A phenylalanine in a glycine-rich loop stood out at the binding site of the target, a PRC-barrel domain-containing protein from Paracoccaceae. A second phenylalanine and an isoleucine extended this hydrophobic patch, with charged residues nearby. All structures and binding effects described here were computed, not measured.

Target sequence: MTEDLIATTETVRASSVTGTDVFNLQGDKIGTVDDIVIDKKSGAARYAVMSFGGFFGIGETYHPLPWEKLSYDSRLAGFVVDLDKQKLEAAPRFERGNDPDWRDPRFAADLRMYYGIPPML

Starting minibinder, 94 residues: SSFLERVVERSKEIVLKYLAPEHRKKLEDLVDELKAKIKEKGIPVKEQEETAKKLLDVFANFVGLHMSPDEAAKAFKELKAAVEEEIAEFRKNN

Co-folded model of the target and the binder:
Amino acid sequence: MTEDLIATTETVRASSVTGTDVFNLQGDKIGTVDDIVIDKKSGAARYAVMSFGGFFGIGETYHPLPWEKLSYDSRLAGFVVDLDKQKLEAAPRFERGNDPDWRDPRFAADLRMYYGIPPML
Amino acid sequence: SSFLERVVERSKEIVLKYLAPEHRKKLEDLVDELKAKIKEKGIPVKEQEETAKKLLDVFANFVGLHMSPDEAAKAFKELKAAVEEEIAEFRKNN
Repeated sequence: MTEDLIATTETVRASSVTGTDVFNLQGDKIGTVDDIVIDKKSGAARYAVMSFGGFFGIGETYHPLPWEKLSYDSRLAGFVVDLDKQKLEAAPRFERGNDPDWRDPRFAADLRMYYGIPPML
Repeated sequence: SSFLERVVERSKEIVLKYLAPEHRKKLEDLVDELKAKIKEKGIPVKEQEETAKKLLDVFANFVGLHMSPDEAAKAFKELKAAVEEEIAEFRKNN
């Protein structure tokens, strides 16, 4: 049984999360947190939106990541996910201005199924 | 830089081979924006190889968004080969 360090250990300011680098398990940078999607009623963070690729803000794609996938590593000063570049090529993504419907329960279920995470309560 | 501009131009030509006509304006706008940013930033020689890899990611994202899976796979294979060739040539001269 793996401990959920995000759920049990710390709080963070949203401003400290945006702009934070995201790394794969090998320590390679794969992207940057662009935004956090928060449930308006509960205040829970539902997704991190990771930017991938791009050149000075040009040609980026955005990848919704279930918040539970992110583990902070103080040595890297960033989040670590089990997601490499090849897995990103098949992952759900969108371009700026074409956000998914964050409130659609089917979107949430499909995303969690892709990342292999149990349904939210 | 002529190296980074060649990367952009070769990538544009490859994408055009597979891209449906209704998306050509988006590609032209992307290319114009990339060239302008490259000129504005003045990328140092020591950073140009890494920048070429970022440009490959930009075009890979574009083909993944605007092409069928089969077309995108063909375009990406050619893009990767072309950018790798340009990087190899750049290394010979730098």

In the starting model, L34, K37, I38, T51 and L55 from binder helices 2 and 3 surrounded target F55, while helix 2 also met target F56 and I58. Further along helix 3, binder N61 and L65 lay against target T61. Each candidate carried one replacement in the binder and was compared with the parent, the best design up to that point.

The predicted binding outcome for G64->A in helix 3 was a wash. The added methyl group rested against target R93, which glycine had only grazed, but this small contact brought no evident benefit.

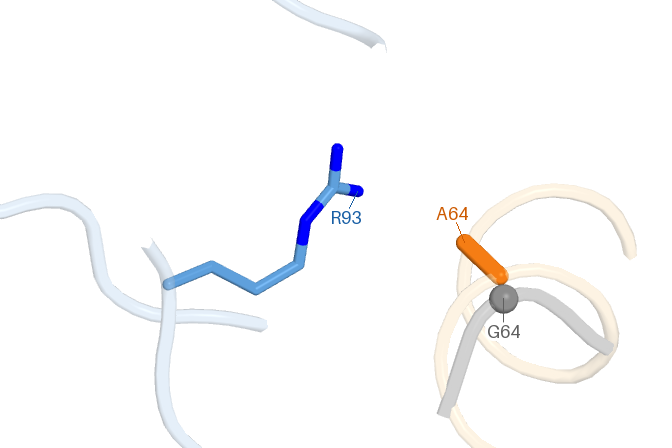
Binder G64->A beside target R93, with the old side chain in gray, the new one in orange and target residues in blue. These views use one predicted model apiece and draw its polar contacts as dashes; the description keeps to bonds found in a majority of the models.

K37->E in helix 2 appeared inconsequential for predicted binding. Glutamate kept lysine's contacts with target F55, F56 and I58 despite the reversed charge, suggesting that the hydrocarbon part of the side chain did the work.

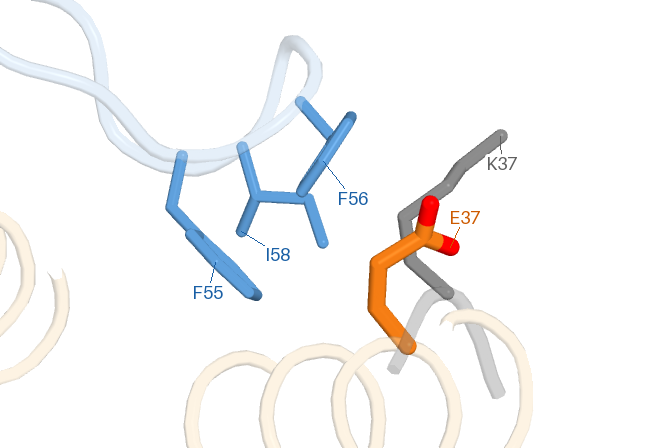
Binder K37->E with target F55, F56 and I58.

With E33->N, also in helix 2, the modelled complex was likely no different in strength from the parent's. The shorter, neutral asparagine still reached target I58, so the acidic group seemed dispensable.

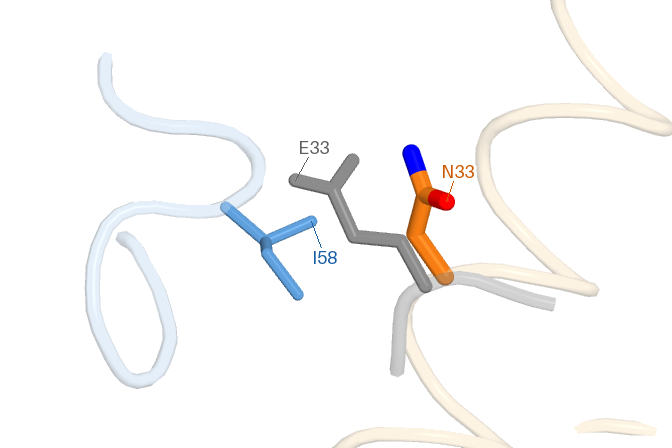
Binder E33->N with target I58.

For N61->M in helix 3, the predicted outcome was a loss. Asparagine had hydrogen bonded to the backbone of target F52 and G59. Methionine gave up those bonds, touching target F52, T61, E89 and R93 instead. Binder G64 gained a backbone hydrogen bond to R93, while binder L65 lost contact with T61. The broader contact apparently could not substitute for a polar anchor.

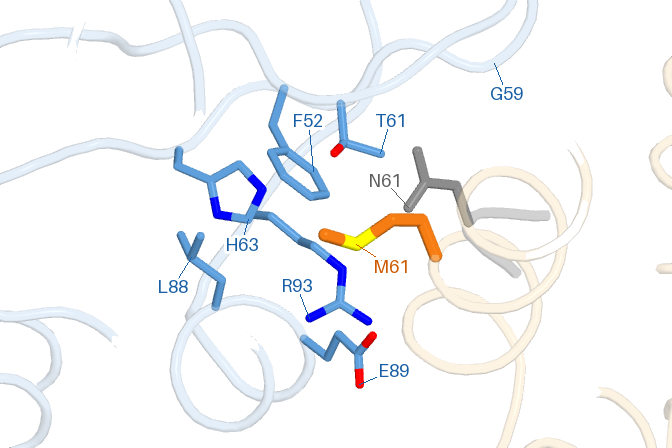
Binder N61->M with target F52, G59, T61, H63, L88, E89 and R93.

K54->R in helix 3 appeared to leave predicted binding unchanged. Both basic side chains merely brushed target G54, consistent with a peripheral position.

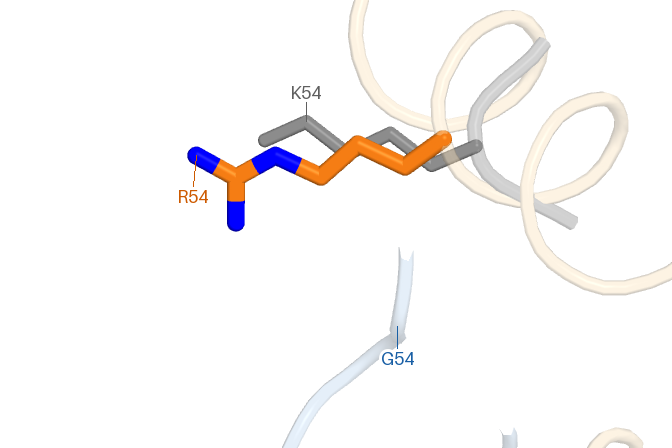
Binder K54->R with target G54.

The complex bearing K37->R was predicted to be about as tight as the parent's. Arginine preserved the contacts with target F55, F56 and I58 and added a hydrogen bond to the F56 backbone. That bond may have been worth little more than the bonds to water it displaced.

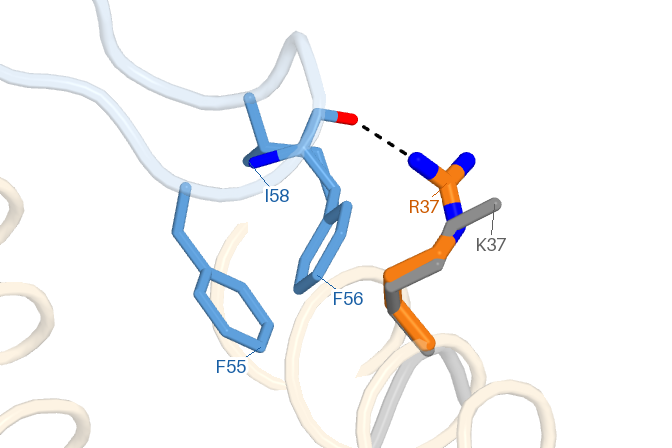
Binder K37->R with target F55, F56 and I58, the old binder being superimposed on the new pose.

The computed outcome for D57->Q in helix 3 was a gain. Aspartate had formed a salt bridge with target K85, whereas glutamine lay against target F52, and the backbone of binder G64 gained a hydrogen bond to target R93. A longer, neutral side chain plausibly suited the aromatic neighbor, and surface salt bridges often contribute little. This candidate became the parent.

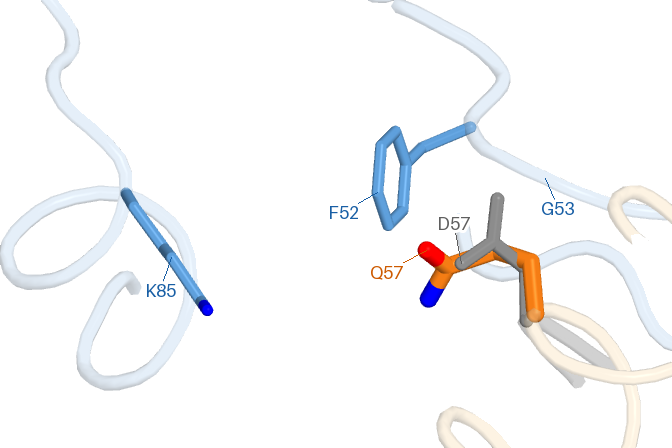
Binder D57->Q with target F52, G53 and K85.

N61->L appeared severely detrimental to predicted binding. Leucine touched target F52 and T61 but could not hydrogen bond to the backbone of F52 and G59, probably leaving those polar groups covered without a partner. A new hydrogen bond from binder H66 to target E95 did not compensate.

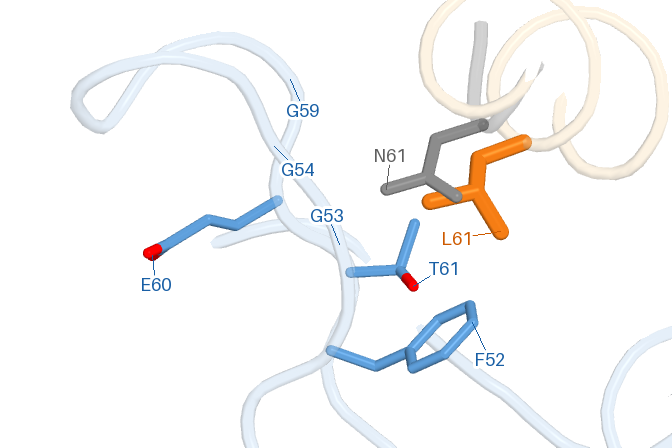
Binder N61->L with target F52, G53, G54, G59, E60 and T61.

With L65->R in helix 3, the modelled complex was likely looser than the parent's. Leucine had contacted target T61 and E95. Arginine formed a salt bridge with E95 but left T61, suggesting that nonpolar contact with the threonine was worth more than the charge pair.

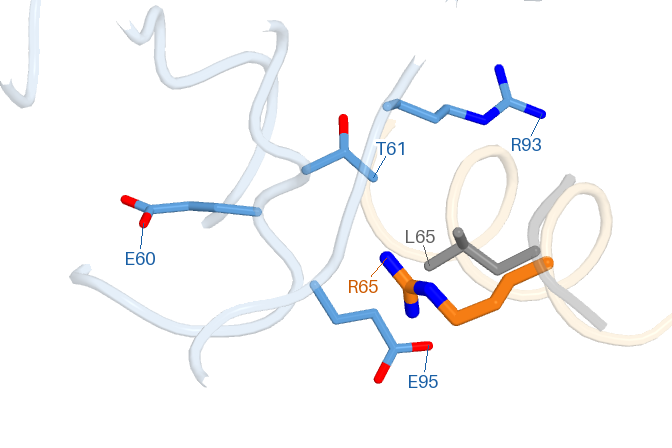
Binder L65->R with target E60, T61, R93 and E95.

K37->N came out as a loss in predicted binding. Asparagine retained target I58 but lost F55 and F56, although binder V58 picked up a contact with F55. Unlike lysine, glutamate and arginine, it was probably too short to lie along both rings.

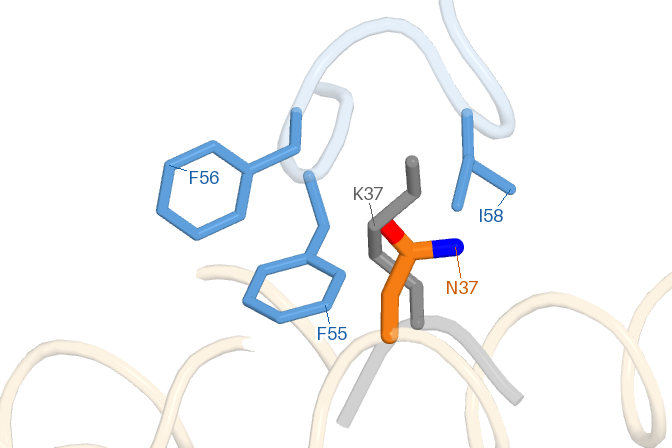
Binder K37->N with target F55, F56 and I58.

G64->E appeared neutral for predicted binding. A salt bridge to target R93 took the place of glycine's backbone hydrogen bond to the same residue, in what seemed an even exchange.

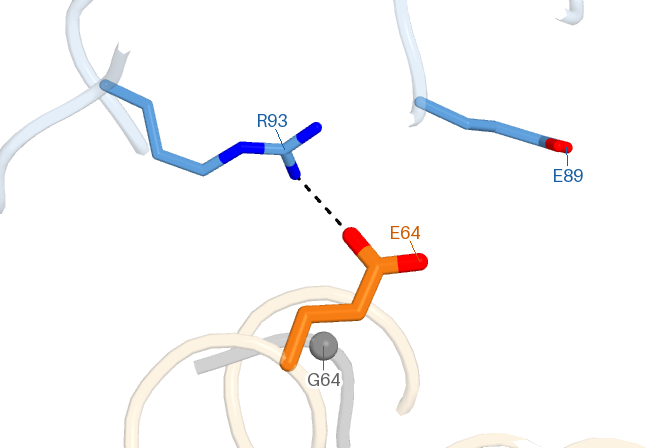
Binder G64->E with target E89 and R93.

The complex bearing L65->Q was expected to be looser than the parent's. Like arginine, glutamine kept target E95 and lost T61. The hydrogen bonds from binder N61 to the target F52 backbone and from binder G64 to target R93 also disappeared, so leucine may have helped seat this stretch of helix.

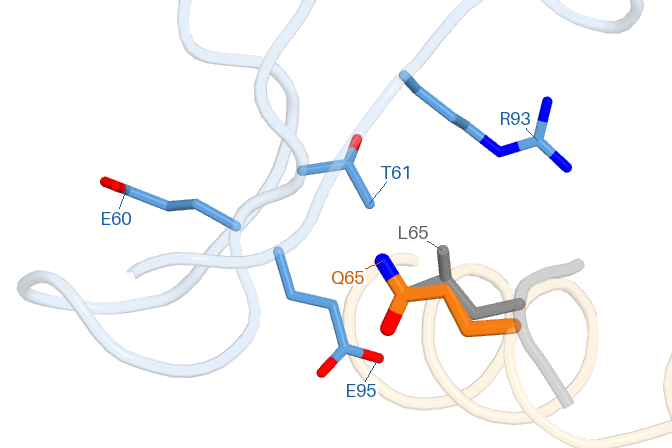
Binder L65->Q with target E60, T61, R93 and E95.

For F76->E in helix 4, the predicted outcome was a gain. Phenylalanine had made only glancing contact with target K85, and glutamate sat near target E89, a like-charge pairing that would ordinarily be unfavorable. The contacts did not explain the result. E76 joined Q57 in the parent.

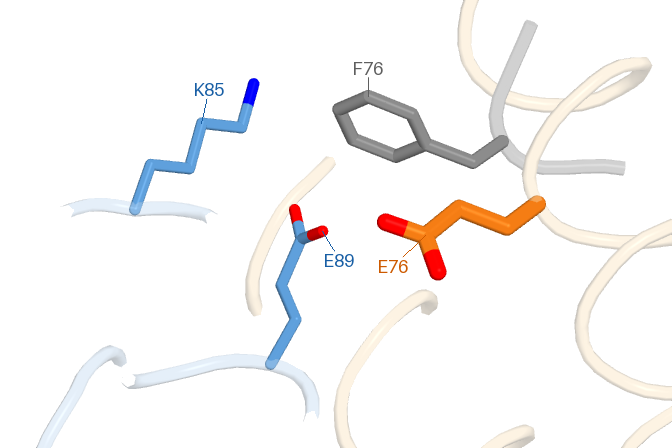
Binder F76->E with target K85 and E89.

N61->Q appeared strongly detrimental to computed binding. Glutamine nevertheless kept the hydrogen bonds to the backbone of target F52 and G59, added one to T61 and lay against F52. Binder L65 also reached target R93, and binder H66 bonded to target E95. These contacts did not account for the loss, though all the replacements of N61 were bulkier than asparagine and may have strained a close fit.

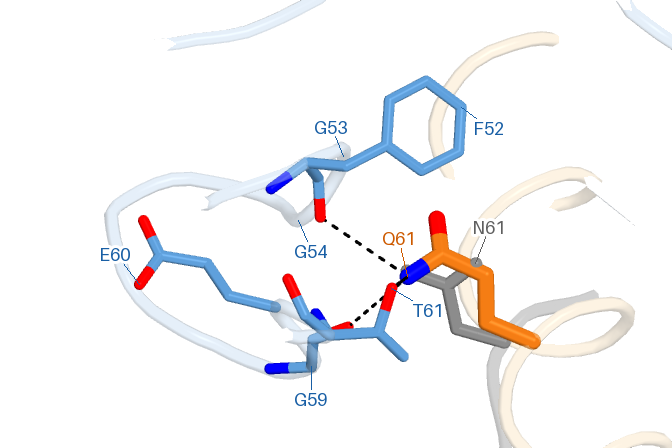
Binder N61->Q with target F52, G53, G54, G59, E60 and T61.

With H66->R in helix 3, the modelled complex was likely tighter than the parent's. Histidine had scarcely reached target E95, whereas the longer, positively charged arginine formed a salt bridge with it. Unlike L65->R, this paired the glutamate while keeping binder L65 against target T61, which may explain the difference. R66 was carried forward alongside Q57 and E76.

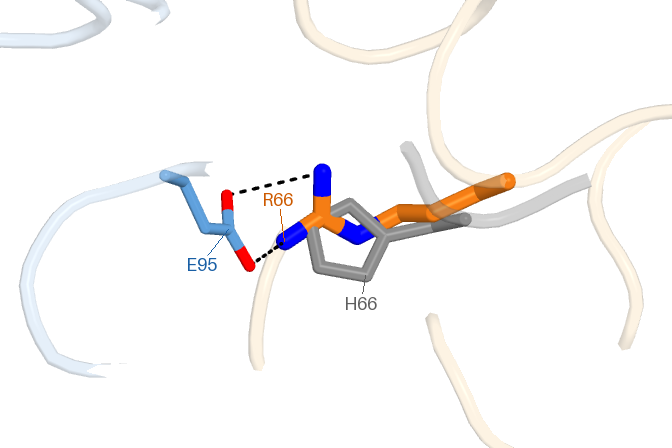
Binder H66->R with target E95.

The predicted outcome for E33->F was a large loss. The ring contacted target I58, as glutamate had, but binder L34 and K37 both lost their hold on that residue. Binder L30 now met I58, and binder V58 met target F55. The bulky ring seemed to have shifted the loop against helix 2.

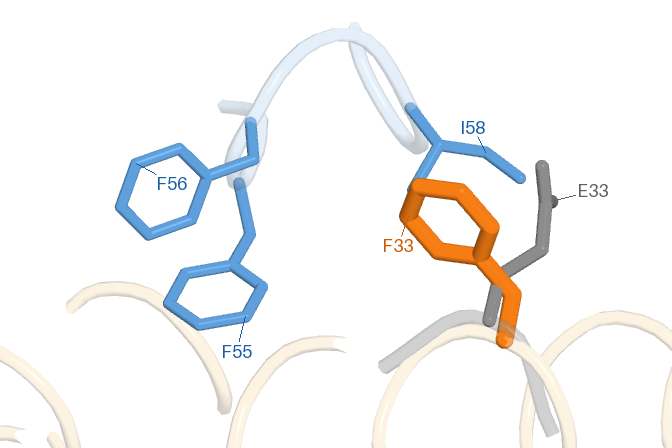
Binder E33->F with target F55, F56 and I58.

K37->W appeared highly detrimental to predicted binding. Lysine had spanned target F55, F56 and I58, but the tryptophan candidate could not be placed reliably on the target, so its contacts were unknown. A rigid indole may not have fitted where longer flexible chains did.

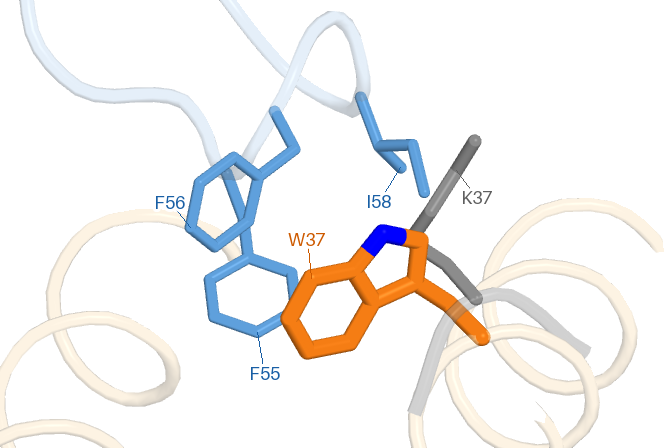
Binder K37->W with target F55, F56 and I58.

The complex bearing E33->K was predicted to be much like the parent's in strength. Lysine touched target I58 just as glutamate and asparagine had, suggesting that charge mattered little here, and the parent was retained.

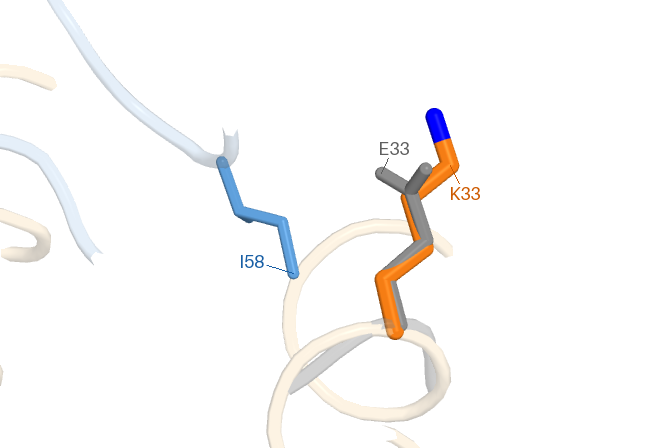
Binder E33->K with target I58.

The best design overall combined D57->Q, F76->E and H66->R. It was predicted to bind far better than the starting design, and its interface was modelled with confidence.

Final sequence: SSFLERVVERSKEIVLKYLAPEHRKKLEDLVDELKAKIKEKGIPVKEQEETAKKLLQVFANFVGLRMSPDEAAKAEKELKAAVEEEIAEFRKNN

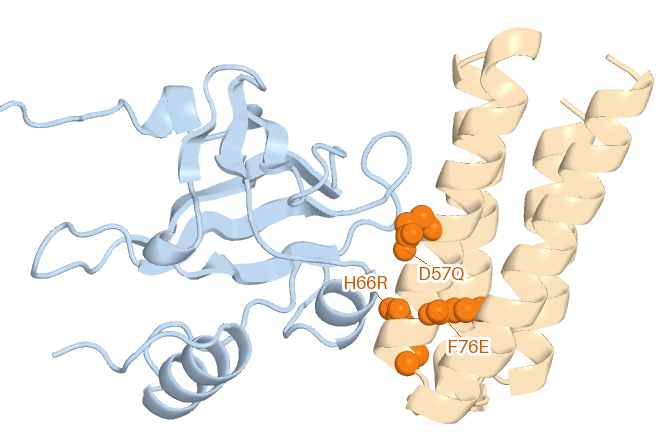
The whole final complex, with the target in pale blue, the binder in pale orange and side chains that differ from the start as orange spheres.

Taken together, the predictions favored a binder that enclosed the hydrophobic loop and anchored the backbone beside it. Binder L34, I38, T51 and L55 against target F55, K41 against F56 and V58 against G54 were part of the final interface but were never varied. Binder position 37 called for a long, flexible side chain of either charge across target F55, F56 and I58, and position 33 accepted polar or charged residues beside I58. On helix 3, the models preferred asparagine at 61 for the backbone of target F52 and G59, leucine at 65 against T61, glutamine at 57 against F52 and arginine at 66 opposite E95. Glutamate was favored over phenylalanine at binder position 76 for unclear reasons, while positions 54 and 64 were indifferent to the replacements tried.

The predictions argued against large aromatic rings at binder positions 33 and 37, a short side chain at 37, bulkier residues at 61 and polar residues at 65. Extra hydrogen bonds or salt bridges did not reliably improve predicted binding, particularly when they came at the cost of an existing close fit.